Reshaping a minibinder against an archaeal manganese transport regulator

The target is a manganese transport regulator from Archaea, possibly one domain of the full protein: MTTQTREDYLRALYILDEEKGMLKSSDVAAYLRVSKPSVSEMARHLAGEGLVKSAPYSKLAFTPKGKRIAAKLTSKHRIIELFLKRVLKRSDAFIHEEAHRLEHAFSDESVQRLRKMLGNPKTDPHGKPIPQ

The starting design is a minibinder of 75 residues: HHELYKDIKRLEGNIEIVEDAIEDMKQRKAATEAKGKSEDNLEQVKALELGIAALYAAKANFQKQIKENEEEIAQ

The two are predicted to dock like this:
């Protein structure tokens, strides 16, 4: 599993946990447009890293470590969305896809500098909170 | 013209941030290329190239705004 694939899964898990309060493998598969066997394989890798654990009824749960890492990745994505919208004037239709490609390029330090440039925003272009 | 001069200073600061990020990404791209052409390294190089392009676009946008402010001051 590539570094970018691992990060994509962690961010997807954070978003689904935020939106639905639970992490069902079927929802993860639908969100990422991958098969349920691929989700099961990813979950096994993340569990081996201590980031998620199994929950009843084919659900997943974040460990505290996993939630912290996923929150940081989600914060980076949401800051980059604001950069694309406010600085580059990208339309809402393309922001998510472009932020997805760019999030793997930006260091944590560069994202913090972007955050300051943007006025330390509390919400992203969609009104979602930006994890601090 | 006080607000225009303040805006130019803000935009110059933003350009410095973007320039530092471009240089960081260029250095990381070169380092990743030196590691060889694994799938992970190729994906990272592609991401860094997209980031550099986006940052150059941001720099150009800030420079355009500075030029517009300078033209208004000159009126």
């Amino acid at each position: 599993m590539t570094t970018q694939t691992r990060e994509d899964y962690l961010r997807a898990l954070y978003i689904l946990d935020e939106e639905k309060g639970m992490l069902k493998s079927s929802d993860v598969a639908a969100y990422l447009r991958v098969s349920k066997p691929s989700v099961s394989e990813m979950a096994r890798h993340l569990a081996g890293e201590g980031l998620v654990k199994s929950a009843p009824y084919s659900k997943l749960a974040f460990t505290p470590k996993g939630k912290r890492i996923a929150a940081k990745l989600t914060s980076k994505h949401r800051i980059i969305e604001l950069f694309l919208k406010r600085v580059l004037k990208r339309s809402d239709a393309f922001i998510h896809e472009e932020a997805h490609r760019l999030e793997h390029a930006f260091s944590d330090e560069s994202v913090q500098r972007l955050r300051k440039m943007l006025g330390n925003p509390k919400t992203d272009p969609h009104g979602k909170p930006i994890p601090q | 013209h006080h607000e225009l001069y303040k805006d130019i200073k803000r935009l110059e600061g933003n350009i410095e941030i973007v320039e530092d990020a471009i240089e960081d990404m260029k250095q990381r791209k070169a380092a990743t290329e030196a590691k060889g052409k694994s799938e992970d390294n190729l994906e990272q190089v592609k991401a860094l190239e997209l980031g550099i392009a986006a940052l150059y676009a941001a720099k150009a946008n800030f420079q355009k705004q500075i030029k517009e402010n300078e033209e208004e001051i000159a009126q």

Two binder helices lie across a mostly helical site. The target offers a nonpolar patch that includes Phe83, Val87, Leu88, Leu102, Phe106 and Met117, bordered by the polar groups of Thr2, Thr3, Gln4 and Arg113 and the backbone of His104 and Ala105. All structures and outcomes here are computed predictions, and real binding may differ.

1. Arg28→Ala, in the binder's first helix, ranks worse than the starting design. Arginine hydrogen bonds to the backbone of target Ala105, while alanine keeps no steady contact. Binder Asp40 and Glu43 also lose hydrogen bonds to target Thr3 and Thr2, suggesting that the arginine helps seat this whole end. The start remains the running best.

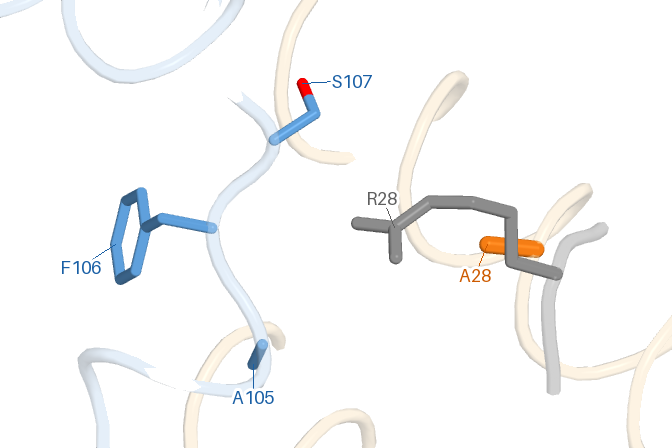
Arg28→Ala beside target Ala105, Phe106 and Ser107, with the old side chain gray, the new one orange and the target's residues blue. The close-ups each come from a single predicted structure, whose polar contacts are dashed; the text counts only contacts that most of the models share.

2. Asn14→Phe, also in the first helix, outperforms the start in silico. Both side chains rest against target Met117, so the partner is unchanged, but an aromatic ring probably suits the nonpolar methionine better than a polar amide does. This design becomes the running best.

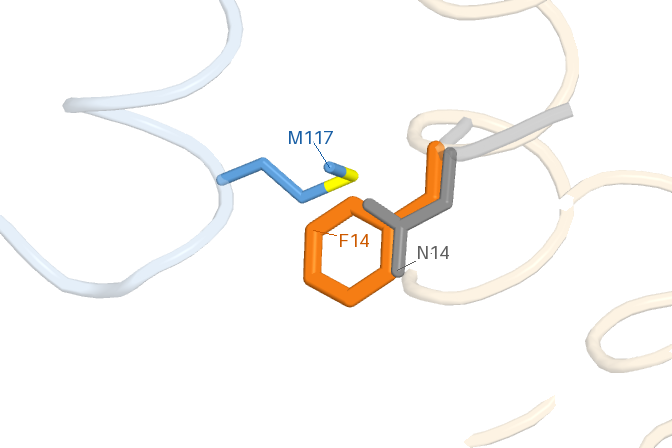
Asn14→Phe next to target Met117.

3. Arg28→Leu, Asp40→Asn and Gln44→Thr together rank far worse than the running best. The original residues hydrogen bond to the target's backbone at Ala105, Thr3 and His104, respectively. After the swaps, the binder cannot be placed with confidence, so there are no new contacts to read. Disturbing several polar anchors at once is a plausible cause.

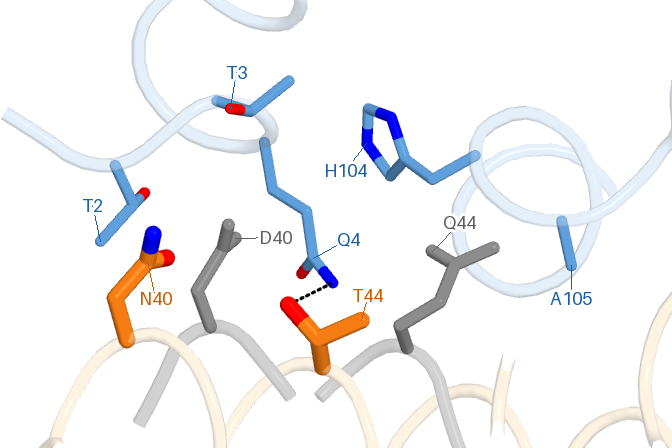
Asp40→Asn and Gln44→Thr with target Thr2, Thr3, Gln4, His104 and Ala105.

4. Phe14→Asn, Ala54→Val and Ala57→Lys are computed to be strongly favorable. In the second helix, Ala54 only grazes the nonpolar patch, whereas valine sits against target Leu88 and Leu102. Lys57 brings a positive charge near target Arg90, normally a drawback, and the restored Asn14 still meets target Met117. Better filling by valine is the likeliest explanation, though that swap is not isolated. All three carry forward in the new running best.

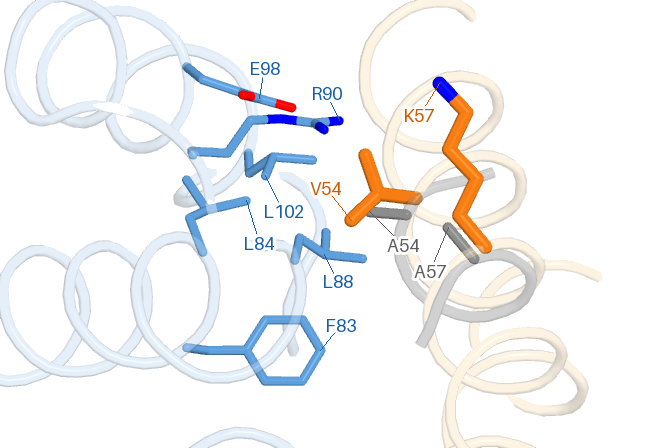
Ala54→Val and Ala57→Lys among target Phe83, Leu88, Arg90 and Leu102.

5. With Ala53→Tyr, Val54→Met and Ala58→Ser, the design underperforms by a wide margin in silico. Position 53 has no stable target contact either way. Methionine keeps target Leu88 but loses Leu102, and serine puts a hydroxyl by the nonpolar ring of target Phe83. Either could be costly, and separating binder Lys57 from target Arg90 does not make up the loss.

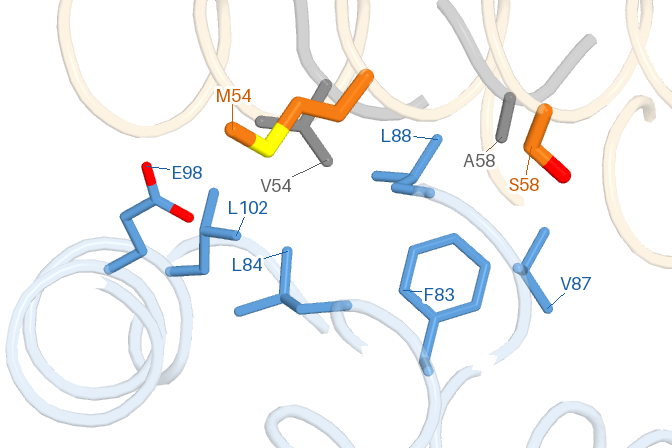
Val54→Met and Ala58→Ser facing target Phe83, Val87, Leu88 and Leu102.

6. Gly13→Gln, Ala53→Tyr and Val54→Met rank far worse. Binder positions 13 and 53 make no lasting contact with the target, and Met54 again holds target Leu88 without Leu102. Because Ala58 is intact this time, suspicion falls on the swaps shared with design 5, especially the methionine at the interface.

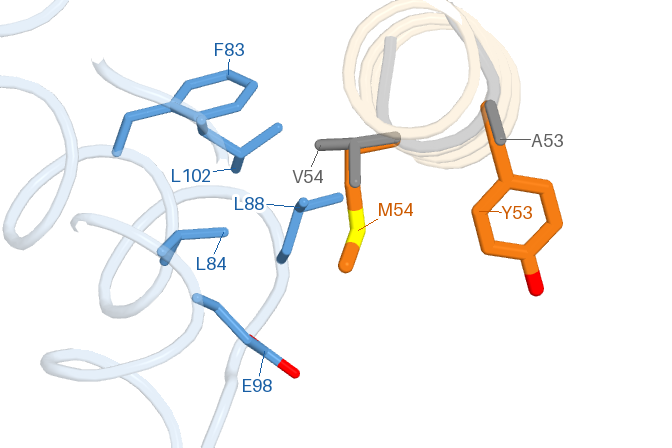
Val54→Met and Ala53→Tyr near target Phe83, Leu88 and Leu102.

7. The combination of Met25→Ala, Val54→Ala and Lys57→Leu is computed to be highly unfavorable. Trimming Met25 removes the first helix's packing at this spot against target Ala105 and Phe106, and Ala54 only skims the leucines that valine meets. Leu57 removes the like-charge pairing with target Arg90 but hardly reaches target Leu88. The lost nonpolar packing seems to outweigh any electrostatic relief.

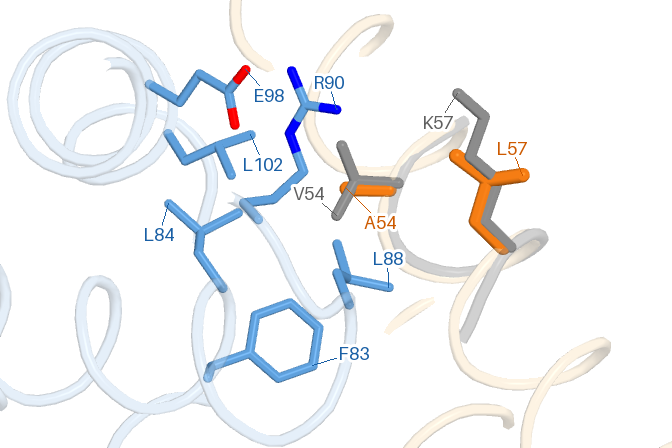
Val54→Ala and Lys57→Leu with target Phe83, Leu88, Arg90 and Leu102.

8. Asn14→Ile, Ala47→Trp and Leu48→Ile give a design that ranks far worse. Beforehand, Asn14 meets target Met117, Ala47 brushes target Gln4, Arg101 and Ala105, and Leu48 leans on that same alanine. Afterward, no reliable arrangement of the complex emerges. A bulky indole or a branch close to the backbone might spoil the fit, but the contacts cannot say which swap is responsible.

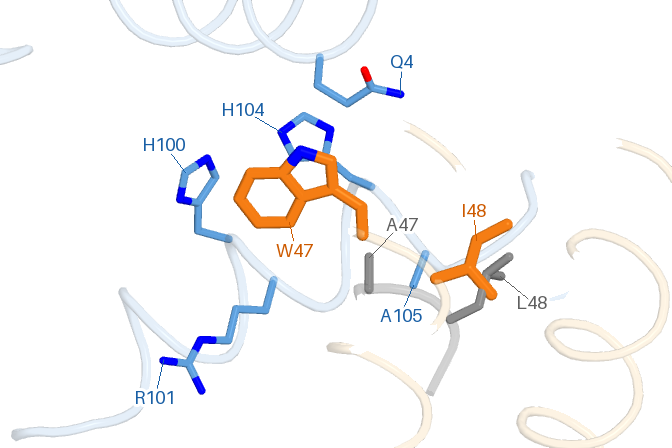
Ala47→Trp and Leu48→Ile opposite target Gln4, Arg101, His104 and Ala105.

9. Glu16→Asp, Leu50→Tyr and Ala58→Leu underperform in silico. The shorter Asp16 loses a faint contact with target Arg113, while Tyr50 keeps leucine's partners, target Arg101 and Leu102. Leu58 reaches target Leu88 as well as Phe83, but binder Val54 loses the former and binder Leu55 the latter. The larger residue may simply take surface from its neighbors.

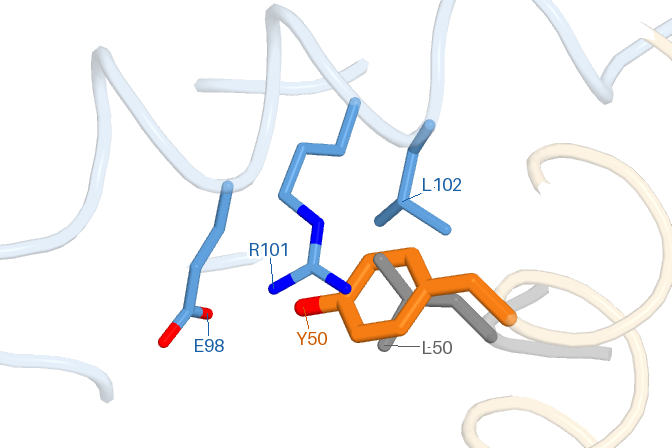
Leu50→Tyr alongside target Glu98, Arg101 and Leu102.

10. Together, Asp24→Asn, Met25→Ala and Val54→Asp are computed to be very unfavorable. Asp24 starts out only skirting target Ser107 and Ser110, whereas Met25 and Val54 both supply nonpolar packing. The new design's placement is too uncertain to interpret. Burying a carboxylate between target Leu88 and Leu102 would likely be costly, on top of losing the methionine.

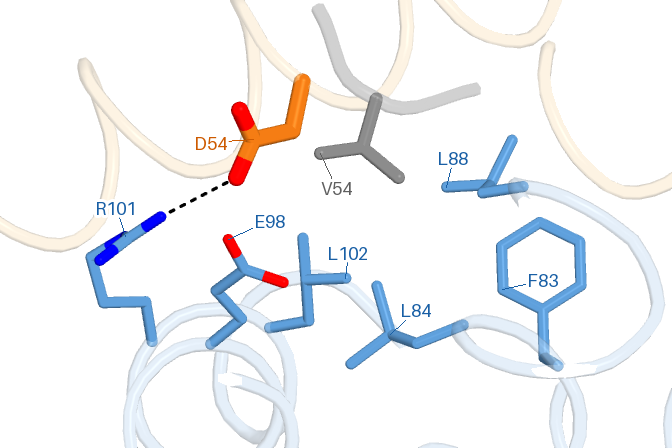
Val54→Asp amid target Phe83, Leu88, Glu98 and Leu102.

11. Val54→Met on its own ranks far worse. Here methionine keeps target Leu88 and Leu102 and extends to Leu84 and Glu98, so touching more of the target is no guarantee of a better design. The contacts do not explain the drop, but the space may suit compact valine better than a long, flexible chain. This swap could also account for designs 5 and 6. Design 4 is still the running best.

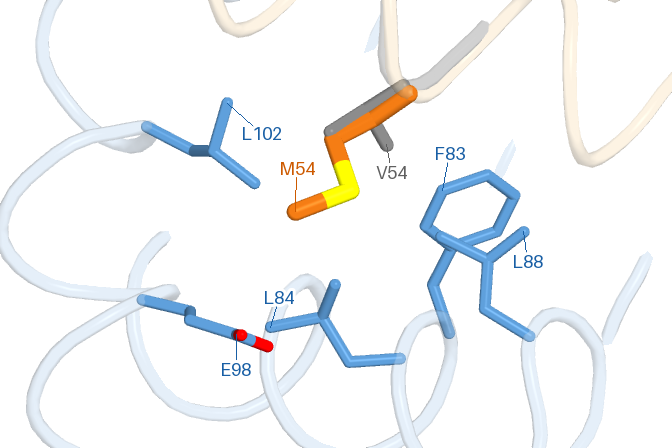
Val54→Met surrounded by target Leu84, Leu88, Glu98 and Leu102.

12. Asp7→Glu, Asn14→Phe and Phe62→Leu outperform the running best in silico. Where Asn14 meets only target Met117, the ring now nestles among target Phe83, Val87, Leu114, Met117 and Leu118. Binder position 62 leaves Val87 and Met117 for target Leu88, and position 7 has no steady contact before or after. In design 2, with Phe62 present, Phe14 reaches only Met117, so the smaller leucine plausibly makes room for it. This is the new running best, with all three swaps retained.

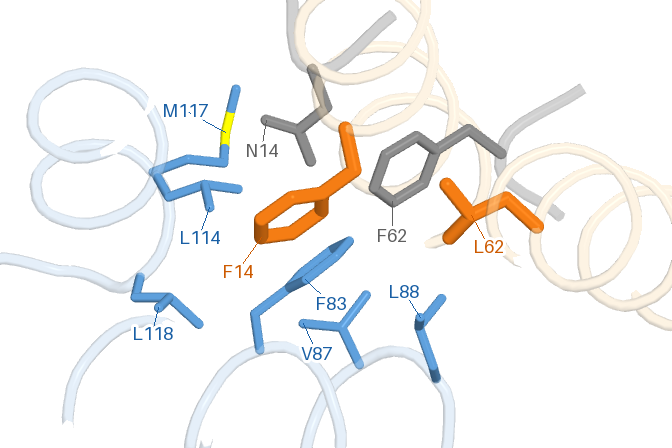
Asn14→Phe and Phe62→Leu with target Phe83, Val87, Leu88, Leu114, Met117 and Leu118.

13. A design with Leu11→Phe, Glu43→Asp and Leu55→Tyr ranks far worse. In the running best, Leu11 lightly touches target Val87, Glu43 hydrogen bonds to target Thr2, and Leu55 lies against target Leu102 and Phe106. The altered binder finds no dependable position. Aspartate may fall short of the threonine, or tyrosine may crowd a nonpolar spot, but both ideas are conjecture.

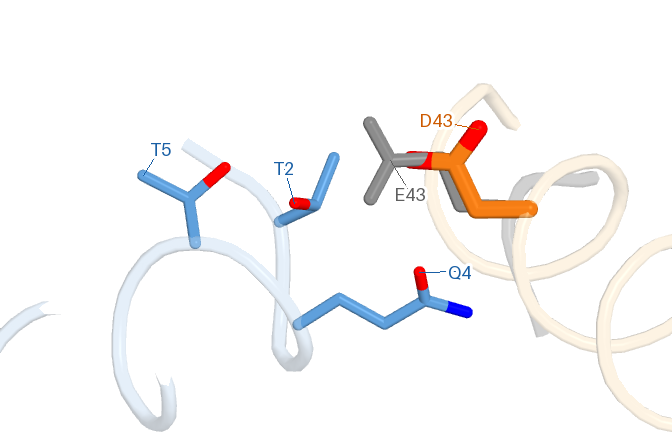
Glu43→Asp near target Thr2, Gln4 and Thr5.

14. Arg10→Trp, Leu11→Tyr and Gly51→Ala leave the ranking about the same. Tryptophan turns a glancing contact with target Val87 into packing and hydrogen bonds to the backbone of target Met117. Tyr11 remains at the edge of Val87, and Ala51, like glycine, only brushes the target around Leu102 and Ala105. The added contacts bring no clear gain, and the swaps are not kept.

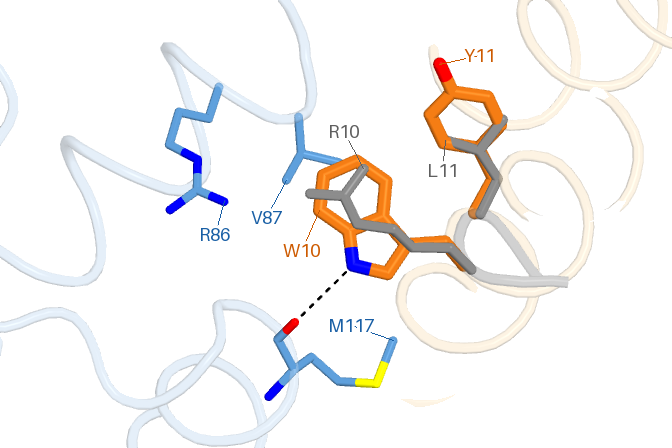
Arg10→Trp and Leu11→Tyr beside target Arg86, Val87 and Met117.

15. Arg10→Ala, Ala21→Asn and Glu39→His underperform heavily in silico. Position 10 stays marginal, and His39 keeps the contact with target Thr2. Asn21 retains target Phe106 and adds hydrogen bonds to target Ser107 and Ser110, while binder Ile17 loses target Met117. The contacts offer no clear cause, though the new bonds may not repay the cost of stripping water from the amide.

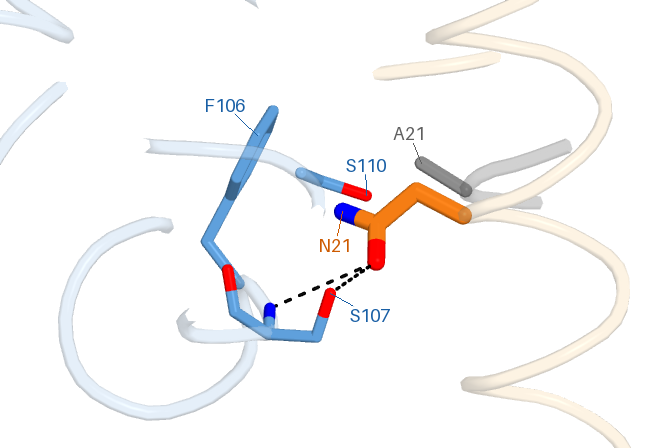
Ala21→Asn facing target Phe106, Ser107 and Ser110.

16. The single swap Val18→Tyr is computed to be strongly unfavorable. Valine, a helical turn from binder Phe14, scarcely reaches target Phe83. Tyrosine presses against target Phe83 and Met117, but Phe14 loses target Phe83, Val87 and Leu114. The two binder rings appear to compete for the same space.

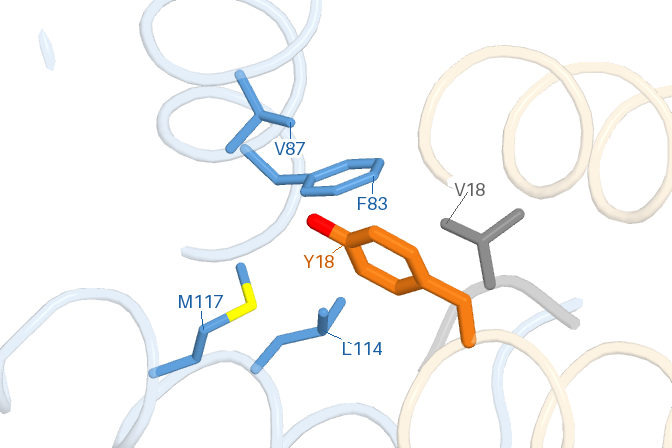
Val18→Tyr among target Phe83, Val87, Leu114 and Met117.

17. Ile17→Met, Gly51→Tyr and Leu62→Ile rank far worse. Met17 gives up target Met117 and gains target Phe83 and Phe106, while Ile62 adds target Phe83 and Val87. Where glycine makes little contact, Tyr51 hydrogen bonds to target Gln4 and lies against His104 and Ala105. Meanwhile binder Met25, Glu39 and Asp40 lose contacts with target Phe106, Thr2 and Thr3, respectively. The tyrosine may wedge that end away, although its effect is not isolated.

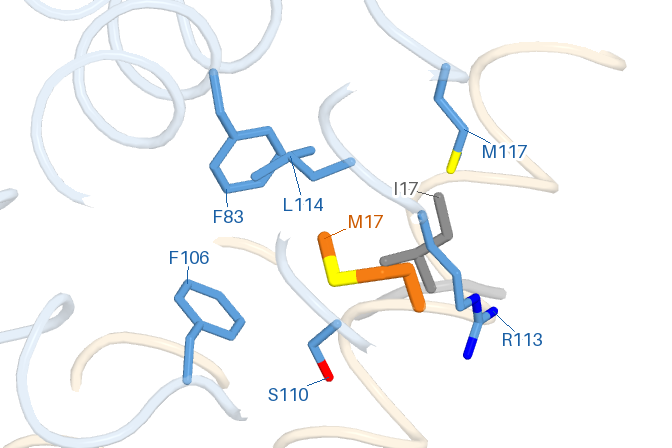
Ile17→Met with target Phe83, Phe106, Arg113, Leu114 and Met117.

18. Ala47→Tyr ranks about level with the running best. Its ring settles against target Gln4, Arg101 and His104, which alanine only grazes, and binder Gln44 gains a hydrogen bond to target Gln4. This polar edge seems to accept a tyrosine without rewarding it, so the running best stands.

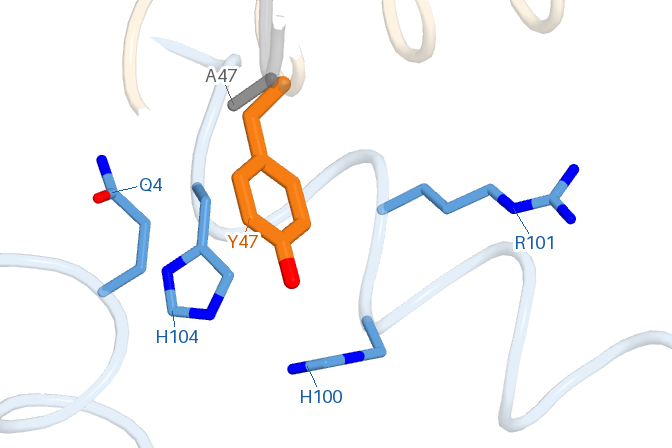
Ala47→Tyr next to target Gln4, His100, Arg101 and His104.

The best design overall is design 12, which ranks far better than the start and has a confidently predicted interface. It carries Asp7→Glu, Asn14→Phe, Ala54→Val, Ala57→Lys and Phe62→Leu.

Its sequence is: HHELYKEIKRLEGFIEIVEDAIEDMKQRKAATEAKGKSEDNLEQVKALELGIAVLYKAKANLQKQIKENEEEIAQ

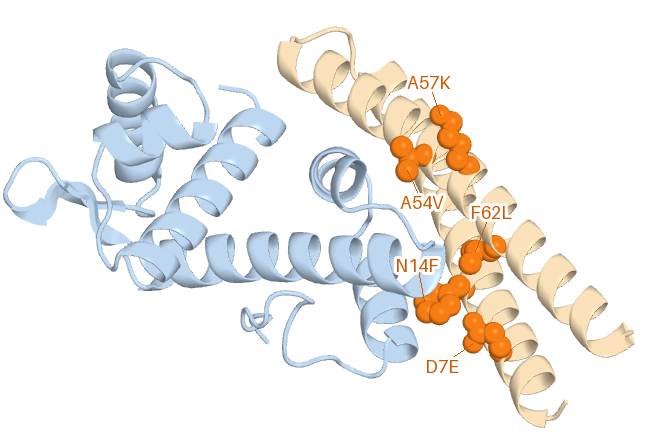
The whole final complex, with the target pale blue, the binder pale orange and the side chains that differ from the start as orange spheres.

For this target, the predictions favor nonpolar side chains sized to share the central patch. Binder position 14 does well with phenylalanine by target Met117, and the ring also reaches Phe83 and Leu114 in the design with leucine at 62. Position 54 does best with compact valine against target Leu102, although its advantage over alanine is seen only alongside other swaps. Binder Ile17, Ala21, Met25, Leu48, Leu55 and Ala58 complete the modelled packing. Glu7 and Lys57 have no demonstrated benefit of their own.

Around that core, the predictions favor keeping the polar anchors, most clearly binder Arg28 on the backbone of target Ala105. Binder Asp40 and Glu43 bond to target Thr3 and Thr2, and binder Asp20 pairs with target Arg113, though none of these is tested alone. The clearest things to avoid are methionine at 54, tyrosine at 18 and alanine at 28. Combined swaps also argue, less directly, against trimming Met25, putting polar groups at 21, 54 or 58, and adding a large ring at 51 or 55. Extra contacts at the rim earn little in silico, and those that displace a neighbor's packing tend to rank worse.